Changing a minibinder's interface with a complement factor H-like protein

The target was complement factor H-like isoform X2 from Cricetidae, possibly a single domain of it: MEWFSLLLLGNILTLCLSTAKGEEMTCKPPSIPNGIYLPHRIKHRVDDKIRYRCRHGFYSATRNTFSKCTPTGWIPAPRCSLKLCDFPQIKNGGLHSEERHRPSFSVPIGKQFTYYCNAGFVTPTEKDRDYIHCTAQGWEPAVPCLI

The starting design was a 65-residue minibinder: MTIEELIQELKSSPEVKNDPKAQEILNRLSGEDVDDSAWYEKLSDKELEYIQQLQKKLEAKKAAQ

Computed backbone of the complex, before any changes:
């Protein structure tokens, strides 16, 4: 009697555990605000991969723009963050006074500042002042004051 | 999934066979030496969204069957 009950319980428990493990081995479609990904599935299995691209003005911290479904979710987490430039540092020059802010502030793409070069240096356009602006590739010009 | 597998899945659907815009986009991806990382860079954001929407429709259709 007890031996049959133990065997029956063991079989039922094994089936339940197998079903639960199957449910835990899928990923929901990822949510990637400001990104586009392929392929789309209603459920993704473990080891399925997606590729994604961030929309203009956003970037992914991972060099490979893909993610893999794992038992703990999408790894690496697919994320698109707003692209920002660090506050510009004008080597051999400076920002005009009214454009100065705390140096640690980040700035969005498209923001520009007027800057000047110290004596003995010129802008890439051979002027004493010009504009520097934040782009997806960083500050332009990259070397604001030339000999 | 490889880019070739995705392309073949989309091309085999009746919706794509009657969609010249989708055909043009997918034909651009049939070029030489296209790996999983390169094909994605050939499409604009609008073109990627178009292909993603098509794949979502096909996936929903398969789930309804």

The site consisted of target strand residues I36, Y37, L38, R51, Y52 and R53, with loop residues P39, H40, R41, I42 and R55. The binder met this mix of hydrophobic side chains and arginines mainly through helices 3 and 4. All structures and outcomes here were computed, and none was measured in the lab.

The first variant was E59L, in helix 4, where the glutamate lay against target H40, R41 and I42 and formed a salt bridge with R41. The result was a predicted loss. The binder could no longer be placed reliably, perhaps because leucine cannot pair with the arginine's charge.

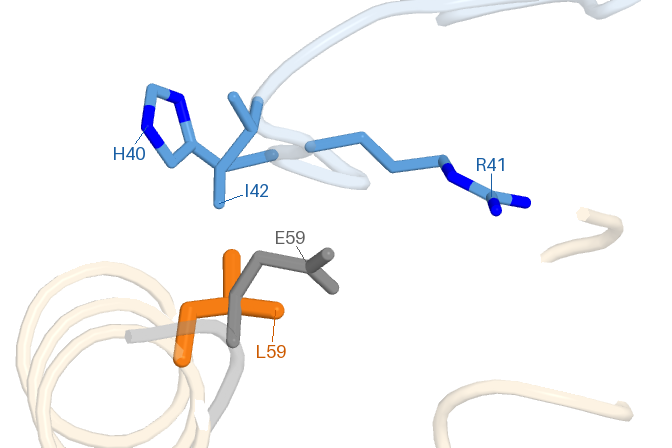
E59L beside target H40, R41 and I42, with the old side chain gray, the new one orange and target residues blue. Dashes in these pictures mark polar contacts in a single prediction; the text follows the consensus of the predictions, so the two can differ.

Y40F changed a helix 3 tyrosine that rested on target R51, Y52 and R53 and hydrogen-bonded to the R51 backbone. This gave a predicted gain and became the working design. Phenylalanine kept that packing and a main-chain bond to R53, and also reached target Y37. The ring probably settled more favorably without a hydroxyl to accommodate.

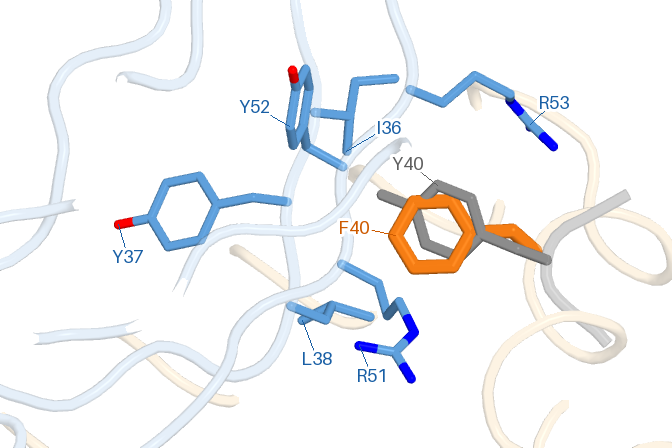
Y40F among target I36, Y37, L38, R51, Y52 and R53.

E41Q, E49W and E59F came together. Binder E41 grazed target R53, E49 touched target I36 and paired with R55, and E59 held the target's H40 to I42 loop. A large predicted loss followed, with no dependable binding arrangement. Trading two salt bridges for bulky rings was a plausible cause.

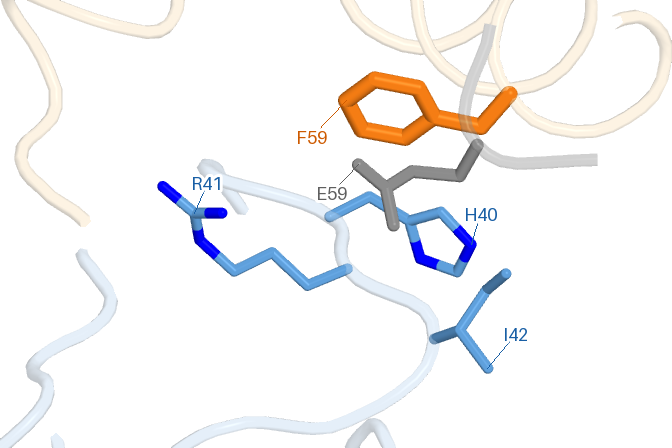
E59F with target H40, R41 and I42.

V34T altered a binder loop residue with no lasting target contact. The prediction stayed level, and valine was retained. Threonine also stayed off the target, while binder D36 gained contact with target R51 and F40 lost target Y37.

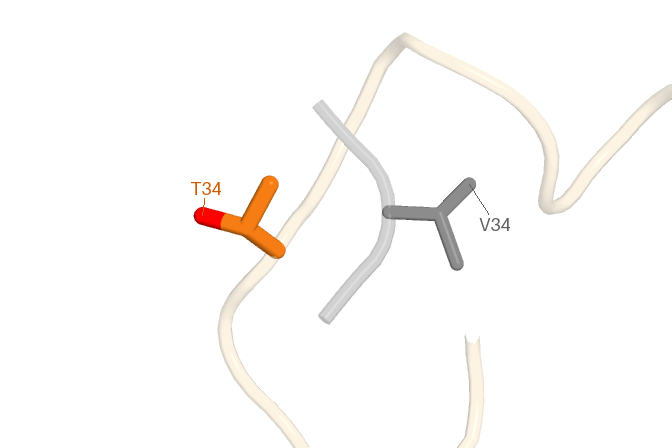
V34T, with no target residue near enough to draw.

L43M changed a binder loop residue whose backbone hydrogen-bonded to target R53. Expected binding was about the same, so the change was not adopted. Methionine made the same bond, which needs no particular side-chain group.

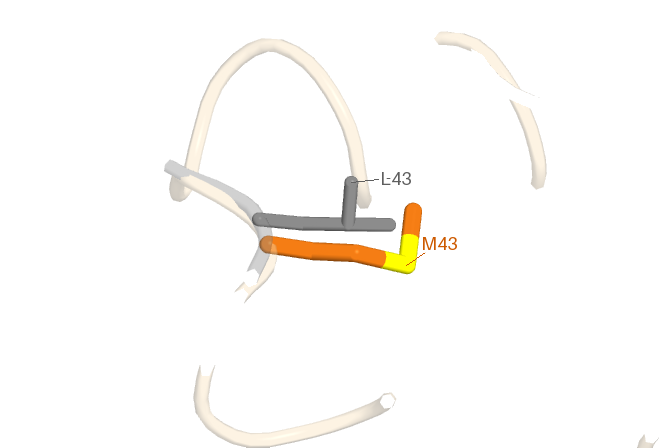
L43M, with no target residue within drawing range.

The next variant combined L6Y, E9S and S44F. In helix 1, L6 had no steady contact in the working design and E9 paired with target R41, while loop residue S44 brushed target R53. It was expected to be a much weaker binder. Its placement was uncertain, and the two new rings may have been hard to fit.

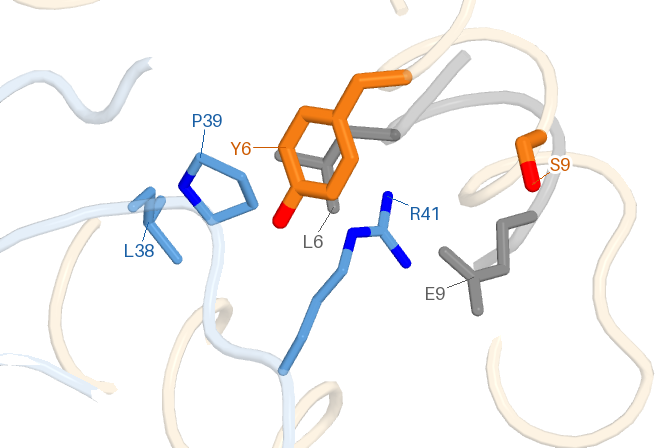
L6Y and E9S near target L38, P39 and R41.

L48F and A63E were both in helix 4, where L48 sat against target I36 and A63 just reached I42. Together they produced a predicted loss. F48 spread over target I36, Y37, L38 and R53, and E63 lay on I42, but binder F40, D45 and E59 each lost a contact. The larger ring may have displaced its neighbors.

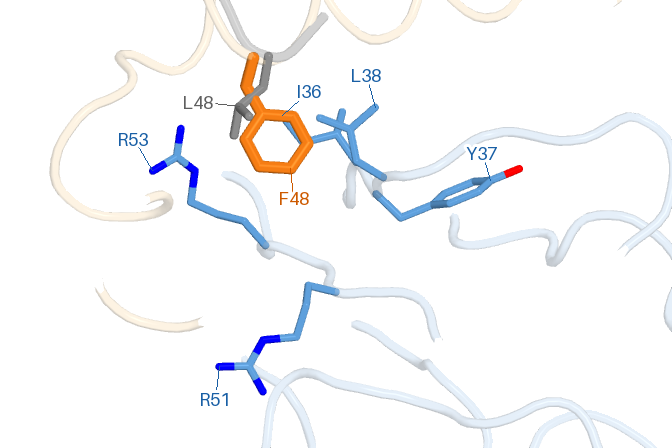
L48F with target I36, Y37, L38, R51 and R53.

F40W enlarged the binder ring lying on target Y37, R51, Y52 and R53. There was neither a predicted gain nor a loss, and phenylalanine stayed. Tryptophan added target L38, but binder E59 lost its hydrogen bond to the target I42 backbone, so the effects may have canceled.

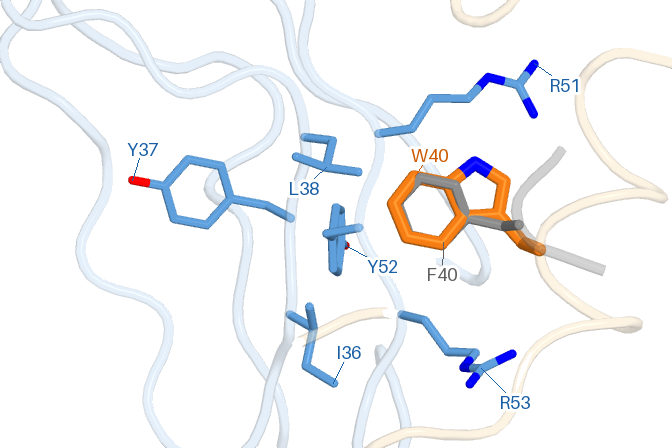
F40W among target I36, Y37, L38, R51, Y52 and R53.

L48H replaced the binder leucine resting on target I36. The predicted loss was large, and no trustworthy complex emerged. A polar imidazole probably suited this hydrophobic spot poorly, since burying it costs hydrogen bonds to water.

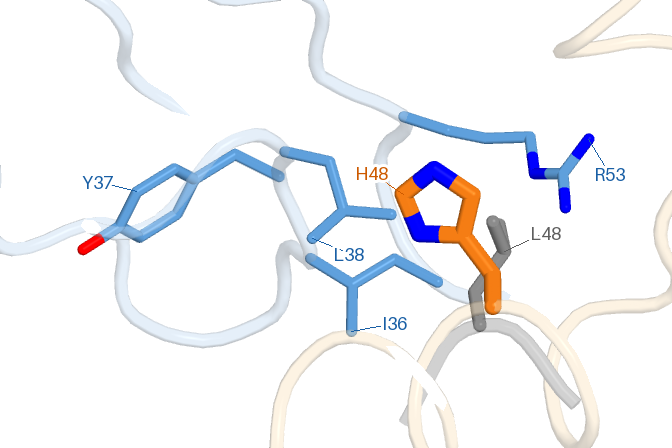
L48H beside target I36, Y37, L38 and R53.

F40A removed the binder ring from target Y37, R51, Y52 and R53. This variant was expected to be a weaker binder. Alanine kept only the main-chain bond to R53, which suggested that the ring's packing mattered in its own right.

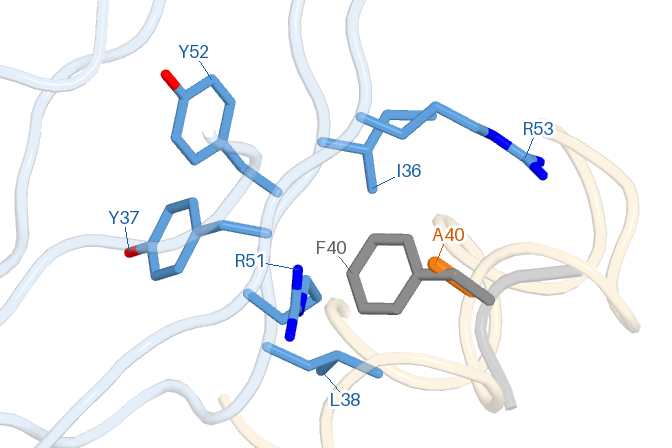
F40A with target I36, Y37, L38, R51, Y52 and R53.

L6K, E9Q and L43Y changed, respectively, a binder residue without steady contact, the partner of target R41, and a residue bonded through its backbone to target R53. The combination brought a large predicted loss. With no reliable model of the complex, the cause could not be traced to one change.

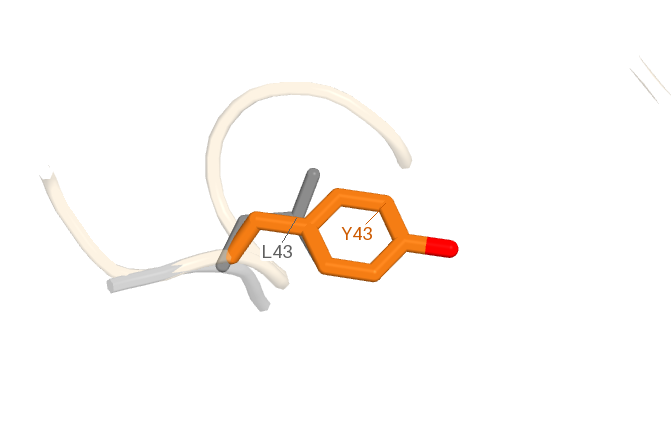
L43Y, with no target residue close enough to show.

E9S was then paired with A22L. Binder E9 formed the salt bridge to target R41, and A22 in helix 2 had no stable target contact. The pair gave a predicted gain and was carried forward. Neither new residue held the target, but binder S37 gained a backbone bond to target R51, and F40 shifted from target Y37 to L38. Leucine might have adjusted the binder's own packing, though neither change was tested alone.

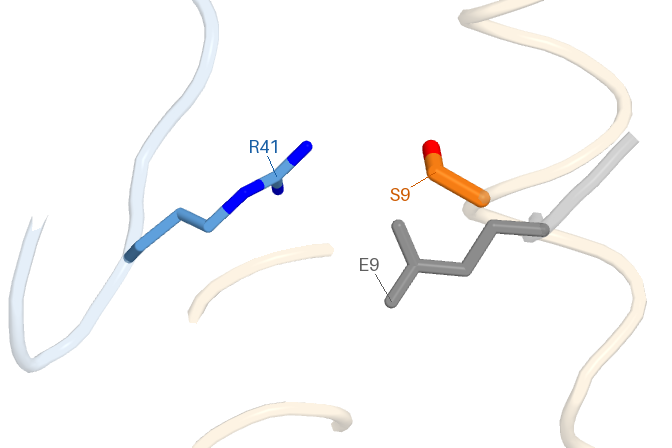
E9S with target R41.

F40W, L43N and Q55E followed. Binder F40 covered target L38 and R51 to R53, and L43 bonded to R53. In helix 4, Q55 touched target P39 and hydrogen-bonded to the H40 backbone. A much weaker binder was expected, and its position was unresolved. Since tryptophan had been tolerated earlier, the other two changes were likelier causes, perhaps through losing a hydrophobic side chain or a hydrogen-bond donor.

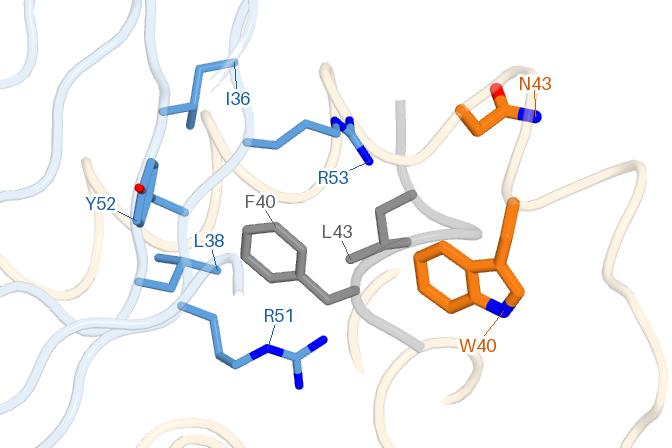
F40W and L43N, laid onto the earlier design's pose, with target I36, L38, R51, Y52 and R53.

Q52L replaced a helix 4 glutamine that hydrogen-bonded to the backbone of target Y37 and leaned on L38. It came out as a predicted loss. Leucine touched target Y37, L38 and H40, while binder L48 and E49 came off target I36. The added hydrophobic contact apparently did not make up for the amide's bond.

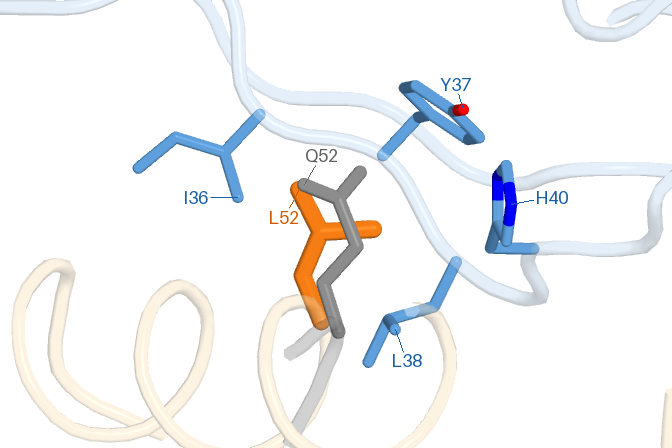
Q52L near target I36, Y37, L38 and H40.

L43M was tried again on the newer working design, where leucine still made its backbone bond to target R53. Predicted binding hardly moved, and leucine remained. Methionine preserved the bond. Binder I3 and L6 met target L38 as W39 left it, one of several shifts that seemingly balanced out.

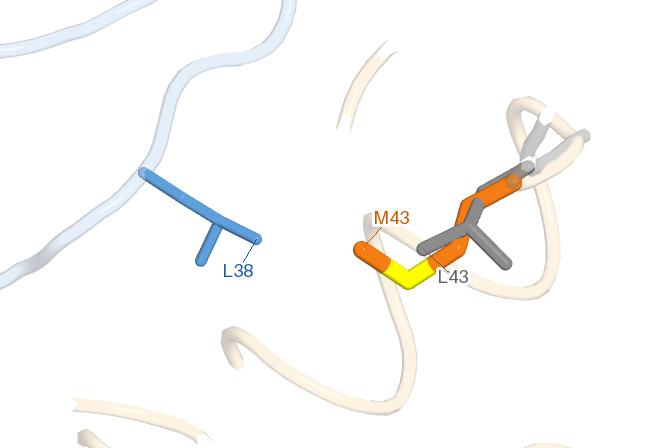
L43M with target L38.

I7K and Q8E in helix 1, with V34T in a loop, changed residues that lacked steady target contacts. The variant was expected to bind about as well and was set aside. None of the replacements engaged the target, and binder S37 lost its bond to target R51.

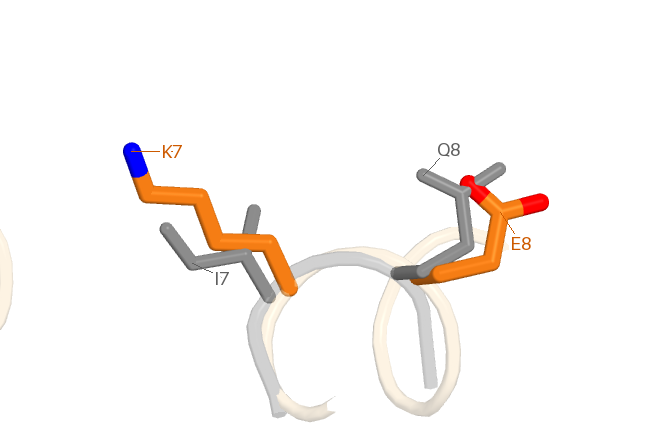
I7K and Q8E, with no target residue near enough to draw.

I7K, S9E and E15F also changed residues without lasting target contacts, in helix 1 and a nearby loop. This was a predicted gain, and all three entered the working design. E9 regained the salt bridge to target R41, binder Q52 added target I36, and K7 and F15 stayed off the target. The restored charge pair may have helped, but it was not isolated, and an earlier variant had improved while losing it.

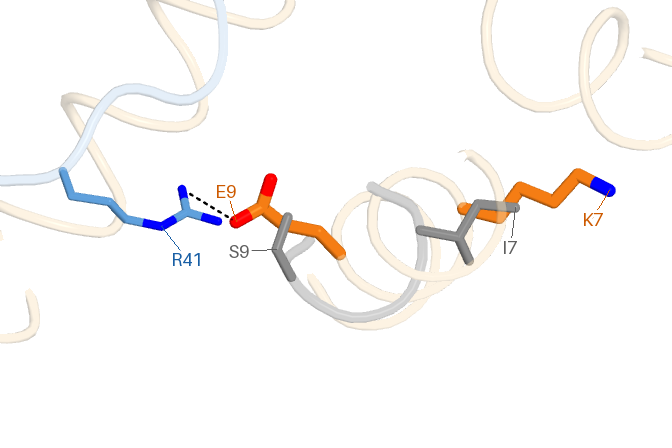
S9E and I7K with target R41.

W39Q and E59V were made together. W39 in helix 3 lay on target L38, while E59 touched target R41 and I42 and bonded to the I42 backbone. The outcome was a large predicted loss. Q39 made no steady contact, and V59 touched target H40, R41 and I42 without the hydrogen bond. Losing the ring on L38, the bond to I42, or both could have been responsible.

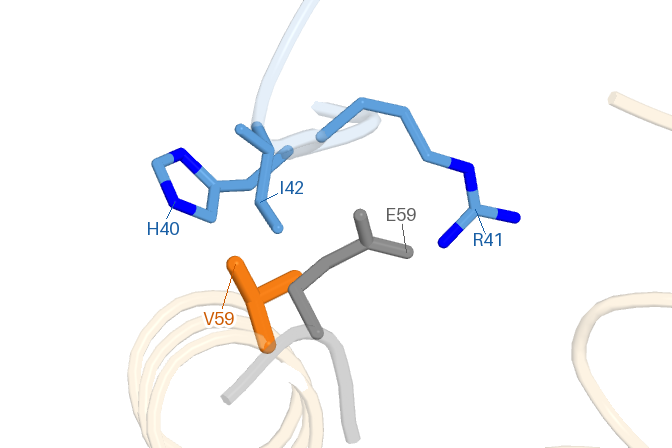
E59V beside target H40, R41 and I42.

The best design overall carried I7K, E15F, A22L and Y40F, and was expected to be a much stronger binder than the start: MTIEELKQELKSSPFVKNDPKLQEILNRLSGEDVDDSAWFEKLSDKELEYIQQLQKKLEAKKAAQ

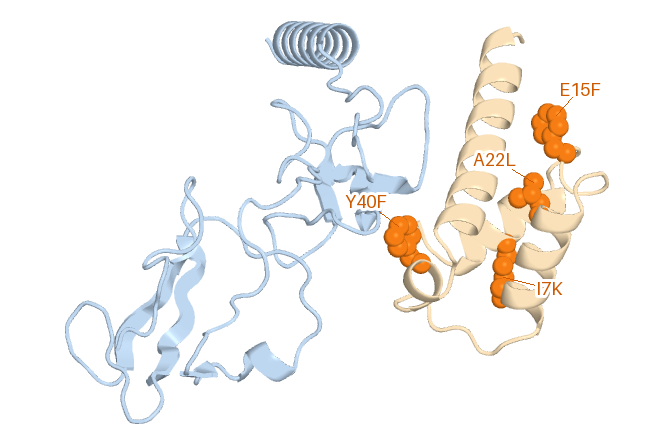
The final complex, with the target pale blue, the binder pale orange and side chains that differ from the start as orange spheres.

For this target, the predictions favored an aromatic ring at binder position 40, over target L38 and R51 to R53. Phenylalanine did better than tyrosine or alanine, and tryptophan matched it. They also favored leucine at 48 against target I36, glutamine at 52 for the target Y37 backbone, and glutamate at 59 beside target R41 and I42.

The best design also kept W39 and I51 on target L38, Q55 at the target H40 backbone, and main-chain bonds from D36 and L43 to target R51 and R53. Its E9, D45 and E49 paired with target R41, R53 and R55, respectively. The individual worth of these contacts was not established, and direct contacts did not explain any benefit from binder K7, F15 or L22.

The predictions argued against hydrophobic replacements at binder 52 and 59, against histidine at 48 and, less certainly, against extra bulk there. Touching more target residues was not enough to produce a predicted gain.